The target was a type II toxin-antitoxin system RelE/ParE family toxin from Paenibacillaceae.

Target sequence: MRKVTITGSVLKRIANIQSIHFSGEETVQFQIQLIKAMQERLSAVTPFEGYKEYEKGPWANTRRIFVQGHRVYYSYDFKDDSIVVKGIKAPGMK

Starting nanobody sequence: QVQLQESGGGLVQAGGSLRLSCAASAAVSNFVISGWYRQAPGKERAAAAAALYDGTTLAADSVKGRFTISRDNAKNTVYLQMNSLKPEDTAVYYCAAFVADGGNPEYWGQGTQVTVSS

Predicted structure:
Amino acid sequence: MRKVTITGSVLKRIANIQSIHFSGEETVQFQIQLIKAMQERLSAVTPFEGYKEYEKGPWANTRRIFVQGHRVYYSYDFKDDSIVVKGIKAPGMK
Amino acid sequence: QVQLQESGGGLVQAGGSLRLSCAASAAVSNFVISGWYRQAPGKERAAAAAALYDGTTLAADSVKGRFTISRDNAKNTVYLQMNSLKPEDTAVYYCAAFVADGGNPEYWGQGTQVTVSS
Repeated sequence: MRKVTITGSVLKRIANIQSIHFSGEETVQFQIQLIKAMQERLSAVTPFEGYKEYEKGPWANTRRIFVQGHRVYYSYDFKDDSIVVKGIKAPGMK
Repeated sequence: QVQLQESGGGLVQAGGSLRLSCAASAAVSNFVISGWYRQAPGKERAAAAAALYDGTTLAADSVKGRFTISRDNAKNTVYLQMNSLKPEDTAVYYCAAFVADGGNPEYWGQGTQVTVSS
């Protein structure tokens, strides 16, 4: 299982998740479960498993997978043999 | 295996404060998530507040601005400062830790009772 580092920008986006259909407690539980699911799934990812969505620009070195309906963008760090999660998009977000 | 032990619960009047402590048998700096859950009488256990490893905090709207989570890495302890307590905060409070160790194992304390009287 590889080390997974979630960037502060991704953690902040997760911390700002809100839904009019969730209580505050349900929101916090969702945020916790999403982070746990990301850690678990990304620690087991193979280096070329994810979809390469971007060929150019700041995300060109990322691949994405789905975790609980979210698009999760990551890069492989050869120096540490680790995964760095660099982006996240909510379900239905363009 | 991580062991968690809560302390600091008790009886307090509405408007009062309590500080809960969660002593851990492992370095709290290694926790992906340090969380406080609570279970009120007749309700399911619910997340109240959590701290992420980068210092970002999460809090349920019902406690936001009143509860503050913090960590003391030197003492391997997670704290929950509870201010402006209300009777609806009455619950058993549980400390939880989620560690990124082969499938994100989670560990739970035994709980500490907080009772807020009018």

Every structure and binding outcome described here was predicted by computation, not measured.

## Trial 1: positions 54, 57 and 98

Asp54Phe + Thr57Arg + Phe98Ser was predicted to impair binding severely relative to the starting design, the first reference. Originally, Asp54 in CDR2 lay against target Leu11, Thr57 grazed target Ala15, and Phe98 in CDR3 rested on target Lys36. The variant could not be placed reliably, so its contacts offered no explanation, and the swaps were dropped.

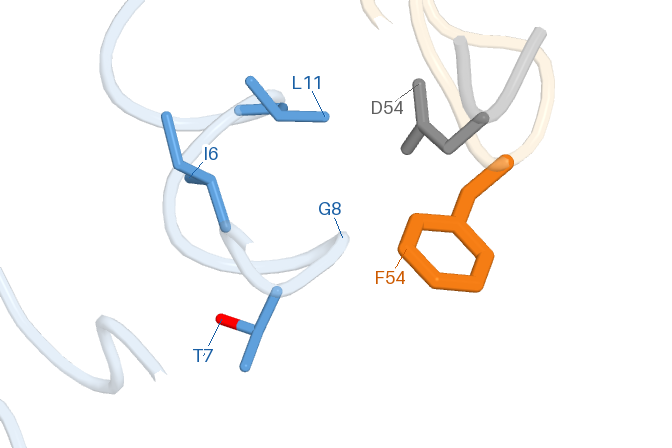
Asp54Phe near target Gly8 and Leu11, with the old side chain gray, the new one orange and target residues blue. Here and below, any dashes link polar atoms that lie close in one sampled model; the text counts only contacts that most of the models share.

## Trial 2: positions 98 and 106

Phe98Tyr + Glu106Tyr left predicted affinity about the same, and the reference stood. Tyr98 kept the contact with target Lys36 and also reached target Gln39. Further along CDR3, Tyr106 lay against that lysine but could not reproduce the glutamate's salt bridge. A gain at one position may have offset a loss at the other.

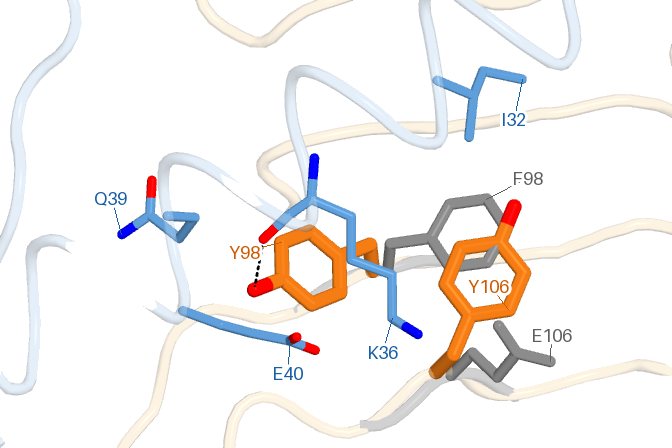
Phe98Tyr + Glu106Tyr beside target Lys36 and Gln39.

## Trial 3: positions 98 and 105

Phe98Tyr + Pro105Arg was predicted to improve binding and became the reference. Tyr98 again spanned target Lys36 and Gln39, this time with the binder's Glu106 retained. Neither proline nor arginine at CDR3 position 105 touched the target steadily, and framework Tyr37 lost its hydrogen bond to target Gln29. The tyrosine's longer reach plausibly helped, although removing a proline could also have altered the loop.

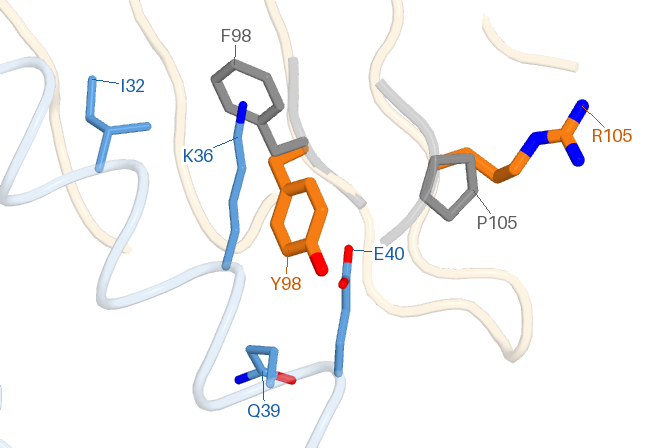
Phe98Tyr + Pro105Arg with target Lys36, Gln39 and Glu40.

## Trial 4: positions 31, 32 and 106

With Phe31Trp + Val32Ile + Glu106Asp, predicted affinity rose, and all three swaps were carried forward. In CDR1, position 31 still made no lasting contact, while the larger Ile32 sat against target Gln39 as valine had. The shorter Asp106 preserved the salt bridge to target Lys36. Elsewhere, Tyr37 regained its bond to target Gln29, and framework Asp61 left target Gly24. These modest shifts did not identify which swap helped.

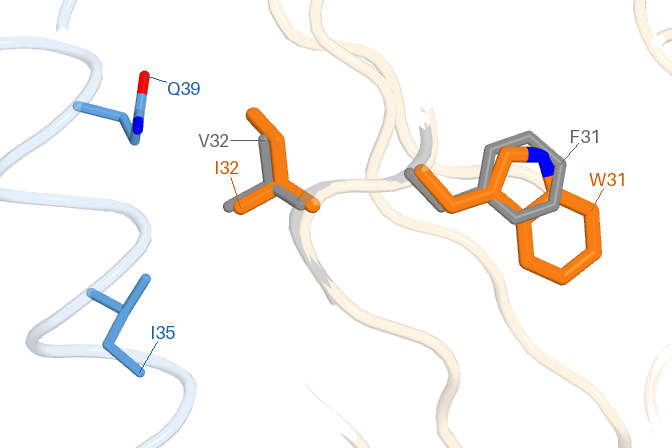
Val32Ile + Phe31Trp with target Ile35 and Gln39.

## Trial 5: positions 33 and 53

Ile33Tyr + Tyr53Trp was predicted to weaken binding greatly and was discarded. In CDR1, Ile33 had nestled against target Ile32 and Ile35; tyrosine kept the former but exchanged the latter for target Lys36. In CDR2, Tyr53 had touched target Ile6 and Leu11 and hydrogen-bonded to that isoleucine's backbone, whereas tryptophan found no stable partner. The bulkier rings may have fitted this aliphatic surface poorly.

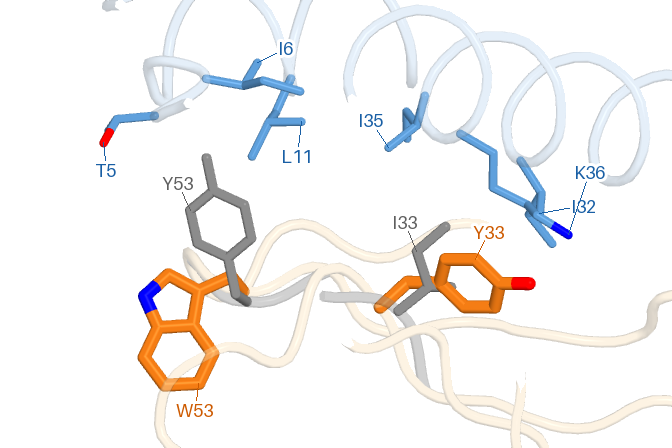
Tyr53Trp + Ile33Tyr with target Ile6, Leu11, Ile32 and Ile35.

## Trial 6: positions 32, 58 and 106

The predicted effect of Ile32Asn + Leu58Phe + Asp106Arg was strongly negative, and the reference was retained. No dependable pose emerged. The swaps altered the binder's contact with target Gln39, enlarged a CDR2 leucine seated among target Ala15, Val28 and Gln31, and reversed the charge facing target Lys36. Any of these could have contributed.

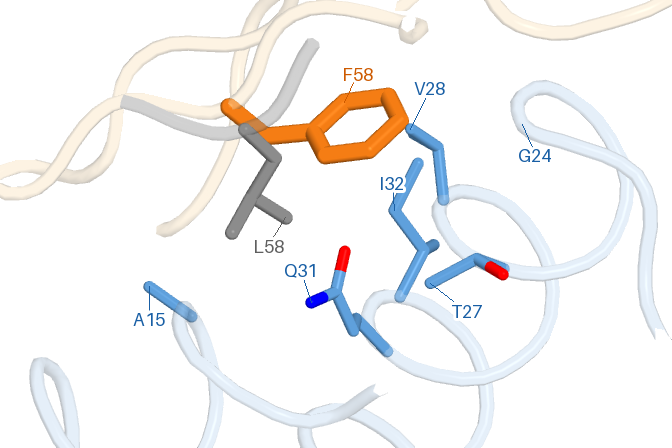
Leu58Phe laid onto the earlier design's pose, near target Ala15, Val28 and Gln31.

## Trial 7: positions 53 and 106

The Tyr53Phe + Asp106Tyr variant was predicted to bind far worse and was set aside. Lacking the hydroxyl, Phe53 lost the hydrogen bond to target Ile6 and held no steady contact. Tyr106 gave up the salt bridge to target Lys36 and merely brushed target Ile32. Tyrosine at 106 had been tolerated in trial 2, in different company, so the lost bridge might not be the whole explanation.

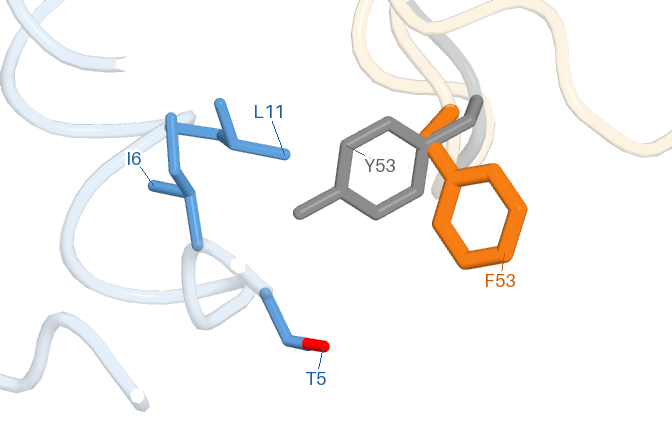
Tyr53Phe with target Thr5, Ile6 and Leu11.

## Trial 8: positions 58, 98 and 104

Predicted affinity fell steeply with Leu58Ala + Tyr98Phe + Asn104Val, which was not kept. The complex could not be modelled with confidence. Alanine presumably left a gap beside target Ala15, Val28 and Gln31, while phenylalanine had earlier fallen short of target Gln39. Asn104 in CDR3 had only skimmed target Met1, Gln39, Glu40 and Ser43, a largely polar patch that may not suit valine.

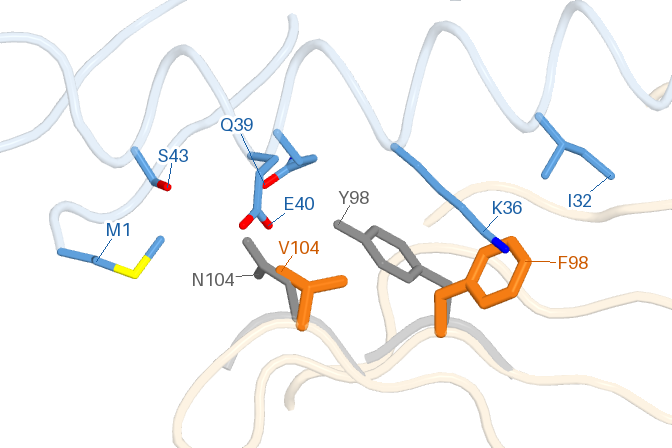
Tyr98Phe + Asn104Val superimposed on the earlier design's pose, with target Lys36, Gln39, Glu40 and Ser43.

## Trial 9: positions 58 and 98

Leu58Ile + Tyr98Leu was predicted to impair binding sharply, leaving the reference in place. Ile58 met the same target residues as leucine, whereas Leu98 held target Lys36 but lost target Gln39. Asp106 also settled against the lysine. The lost contact pointed toward position 98, although isoleucine's different branching could have mattered too.

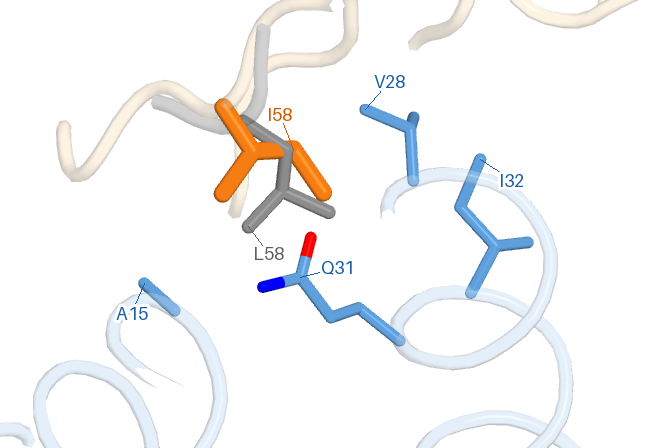
Leu58Ile among target Ala15, Val28 and Gln31.

## Trial 10: positions 53 and 99

Tyr53Ile + Val99Thr was predicted to strengthen binding and became the reference. Ile53 surrendered the hydrogen bond to target Ile6 and only grazed target Leu11, while CDR3 position 99 had no steady contact before or after. Elsewhere, binder Ile33, Asp54 and Asp61 gained contacts with target Lys36, Gly8 and Gly24, respectively; binder Tyr37, Ala46 and Ala50 lost theirs with target Gln29, Glu25 and Ile32. This exchange did not clearly explain the gain, but it suggested that the Tyr53 hydrogen bond was dispensable and that its loss alone did not account for trials 5 and 7.

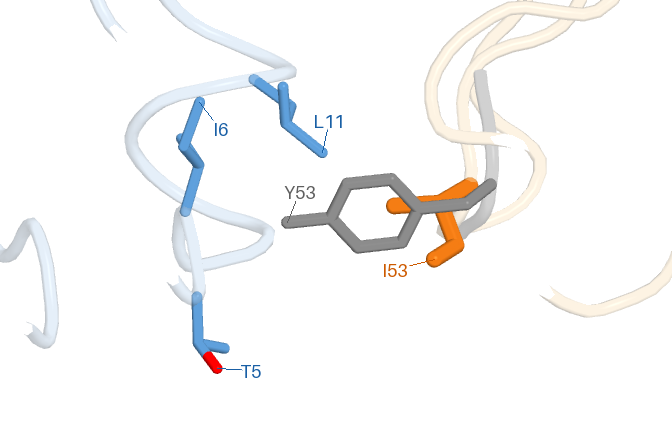
Tyr53Ile with target Thr5, Ile6 and Leu11.

## Trial 11: positions 32 and 98

Ile32Gly + Tyr98Gly had a large negative predicted effect and was dropped. It removed two side chains that had rested on target Gln39, one of which also covered target Lys36, and no reliable pose remained. Lost packing and looser loops were both plausible causes.

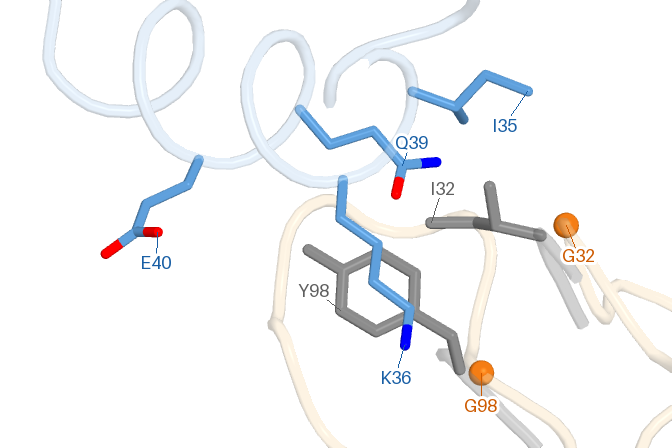
Tyr98Gly + Ile32Gly near target Lys36 and Gln39.

## Trial 12: positions 54 and 98

Asp54Glu + Tyr98Arg was predicted to weaken binding, so the reference stood. Glu54 still touched target Gly8 and Leu11 but lacked the aspartate's salt bridge to target Lys12. Arg98 formed a hydrogen bond to target Gln39 and a salt bridge to target Glu40, yet brought its positive charge close to target Lys36. Binder Ile32 and Thr99 gained contacts, while Asn104 lost a hydrogen bond to target Gln39. Repulsion and lost bonds apparently outweighed the additions.

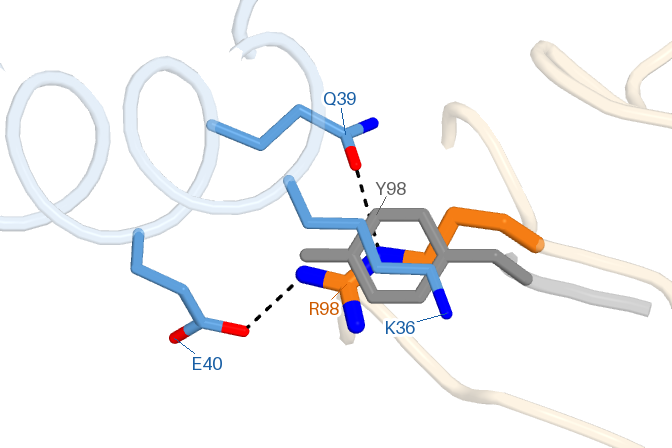
Tyr98Arg beside target Lys36, Gln39 and Glu40.

## Trial 13: positions 59 and 98

With Ala59Thr + Tyr98Glu, the nanobody was predicted to bind much worse, and neither swap was kept. Position 59 in CDR2 only brushed target Val28 in either form. Glu98 made a salt bridge with target Lys36 but left target Gln39, as did binder Ile32. Asn104 lost its hydrogen bonds to target Gln39 and Ser43 and leaned on target Glu40. The new charge pair seemed a poor exchange for the network around the glutamine.

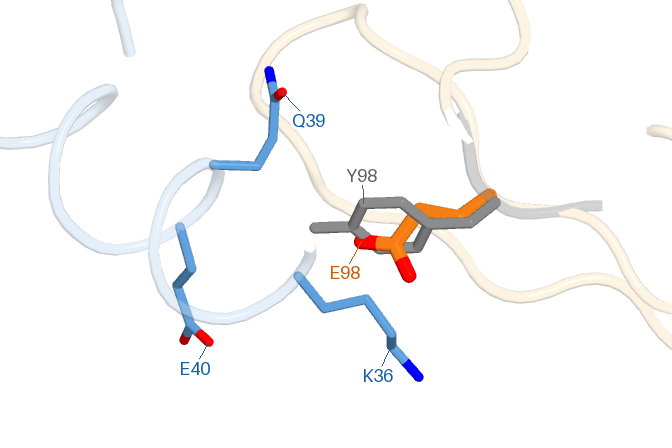
Tyr98Glu beside target Lys36, Gln39 and Glu40.

## Trial 14: positions 58 and 98

Leu58Asn + Tyr98Asp made predicted affinity fall far below that of the reference, which was retained. The variant had no trustworthy pose. Small polar side chains probably could not replace leucine against target Ala15 and Val28, or the ring across target Lys36 and Gln39, but the two effects were not separated.

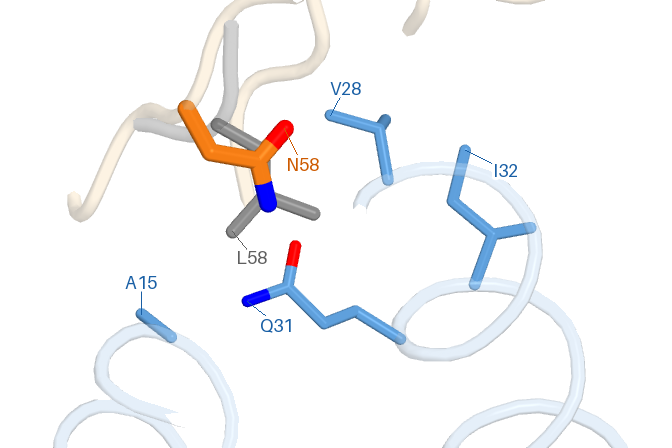
Leu58Asn overlaid on the earlier design's pose, near target Ala15, Val28 and Gln31.

## Trial 15: positions 32, 98 and 104

Ile32Gly + Tyr98Leu + Asn104Ser was predicted to impair binding greatly and was discarded. All three original residues had engaged target Gln39. Gly32 and Ser104 made no lasting contact, and Leu98 only skimmed target Ile32 and Lys36. Gains elsewhere, including the return of Tyr37's bond to target Gln29, apparently did not compensate.

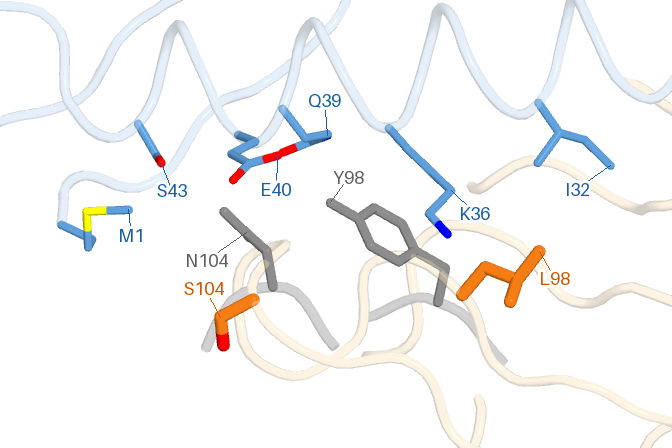
Asn104Ser + Tyr98Leu with target Lys36, Gln39 and Ser43.

## Trial 16: positions 54 and 106

For Asp54Tyr + Asp106Arg, the predicted effect was heavily negative, and the reference was unchanged. Tyr54 stayed on target Leu11 but lost target Gly8 and the salt bridge to target Lys12. Arg106 replaced attraction to target Lys36 with a nearby like charge, and Asn104 parted from target Gln39 and Ssér43. Removing both acidic partners of the lysines was the likely cause.

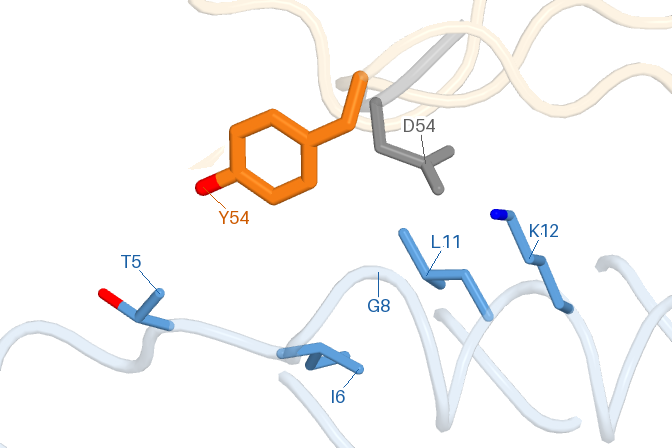
Asp54Tyr near target Gly8, Leu11 and Lys12.

## What the predictions favored

The best design came from trial 10. It carried Phe31Trp + Val32Ile + Tyr53Ile + Phe98Tyr + Val99Thr + Pro105Arg + Glu106Asp, had a confidently modelled interface, and was predicted to bind far better than the start.

Final sequence: QVQLQESGGGLVQAGGSLRLSCAASAAVSNWIISGWYRQAPGKERAAAAAALIDGTTLAADSVKGRFTISRDNAKNTVYLQMNSLKPEDTAVYYCAAYTADGGNRDYWGQGTQVTVSS

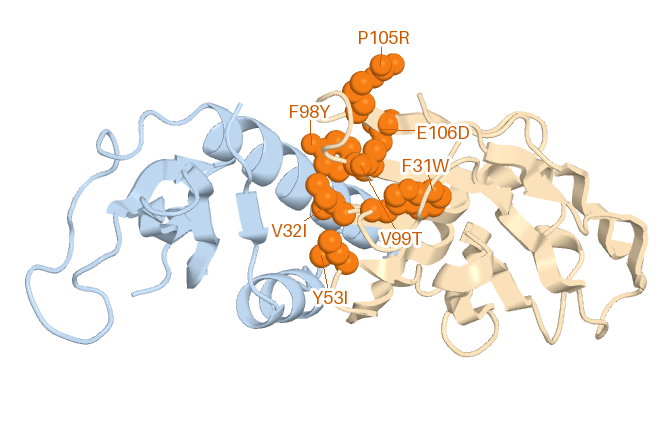
The final complex, with the target pale blue, the binder pale orange and side chains that differ from the start as orange spheres.

The predictions favored aliphatic side chains against the target's helices: binder Ile33 on target Ile32 and Ile35, Leu52 on target Leu11 and Ile35, and Leu58 among target Ala15, Val28 and Gln31. Around them lay complementary charges, with Asp54 facing target Lys12, Asp106 facing target Lys36, and framework Arg38 facing target Glu25. At position 98 they favored tyrosine, whose ring spanned target Lys36 and Gln39. Binder Ile32 added packing on that glutamine, and the amide of Asn104 hydrogen-bonded to it and to target Ser43.

The predictions argued against positive charge beside target Lys36, bulky rings at binder positions 33 and 54, replacing Leu58 or Tyr98, and stripping side chains from around target Gln39. Because every trial combined swaps, these preferences remain inferences from recurring patterns.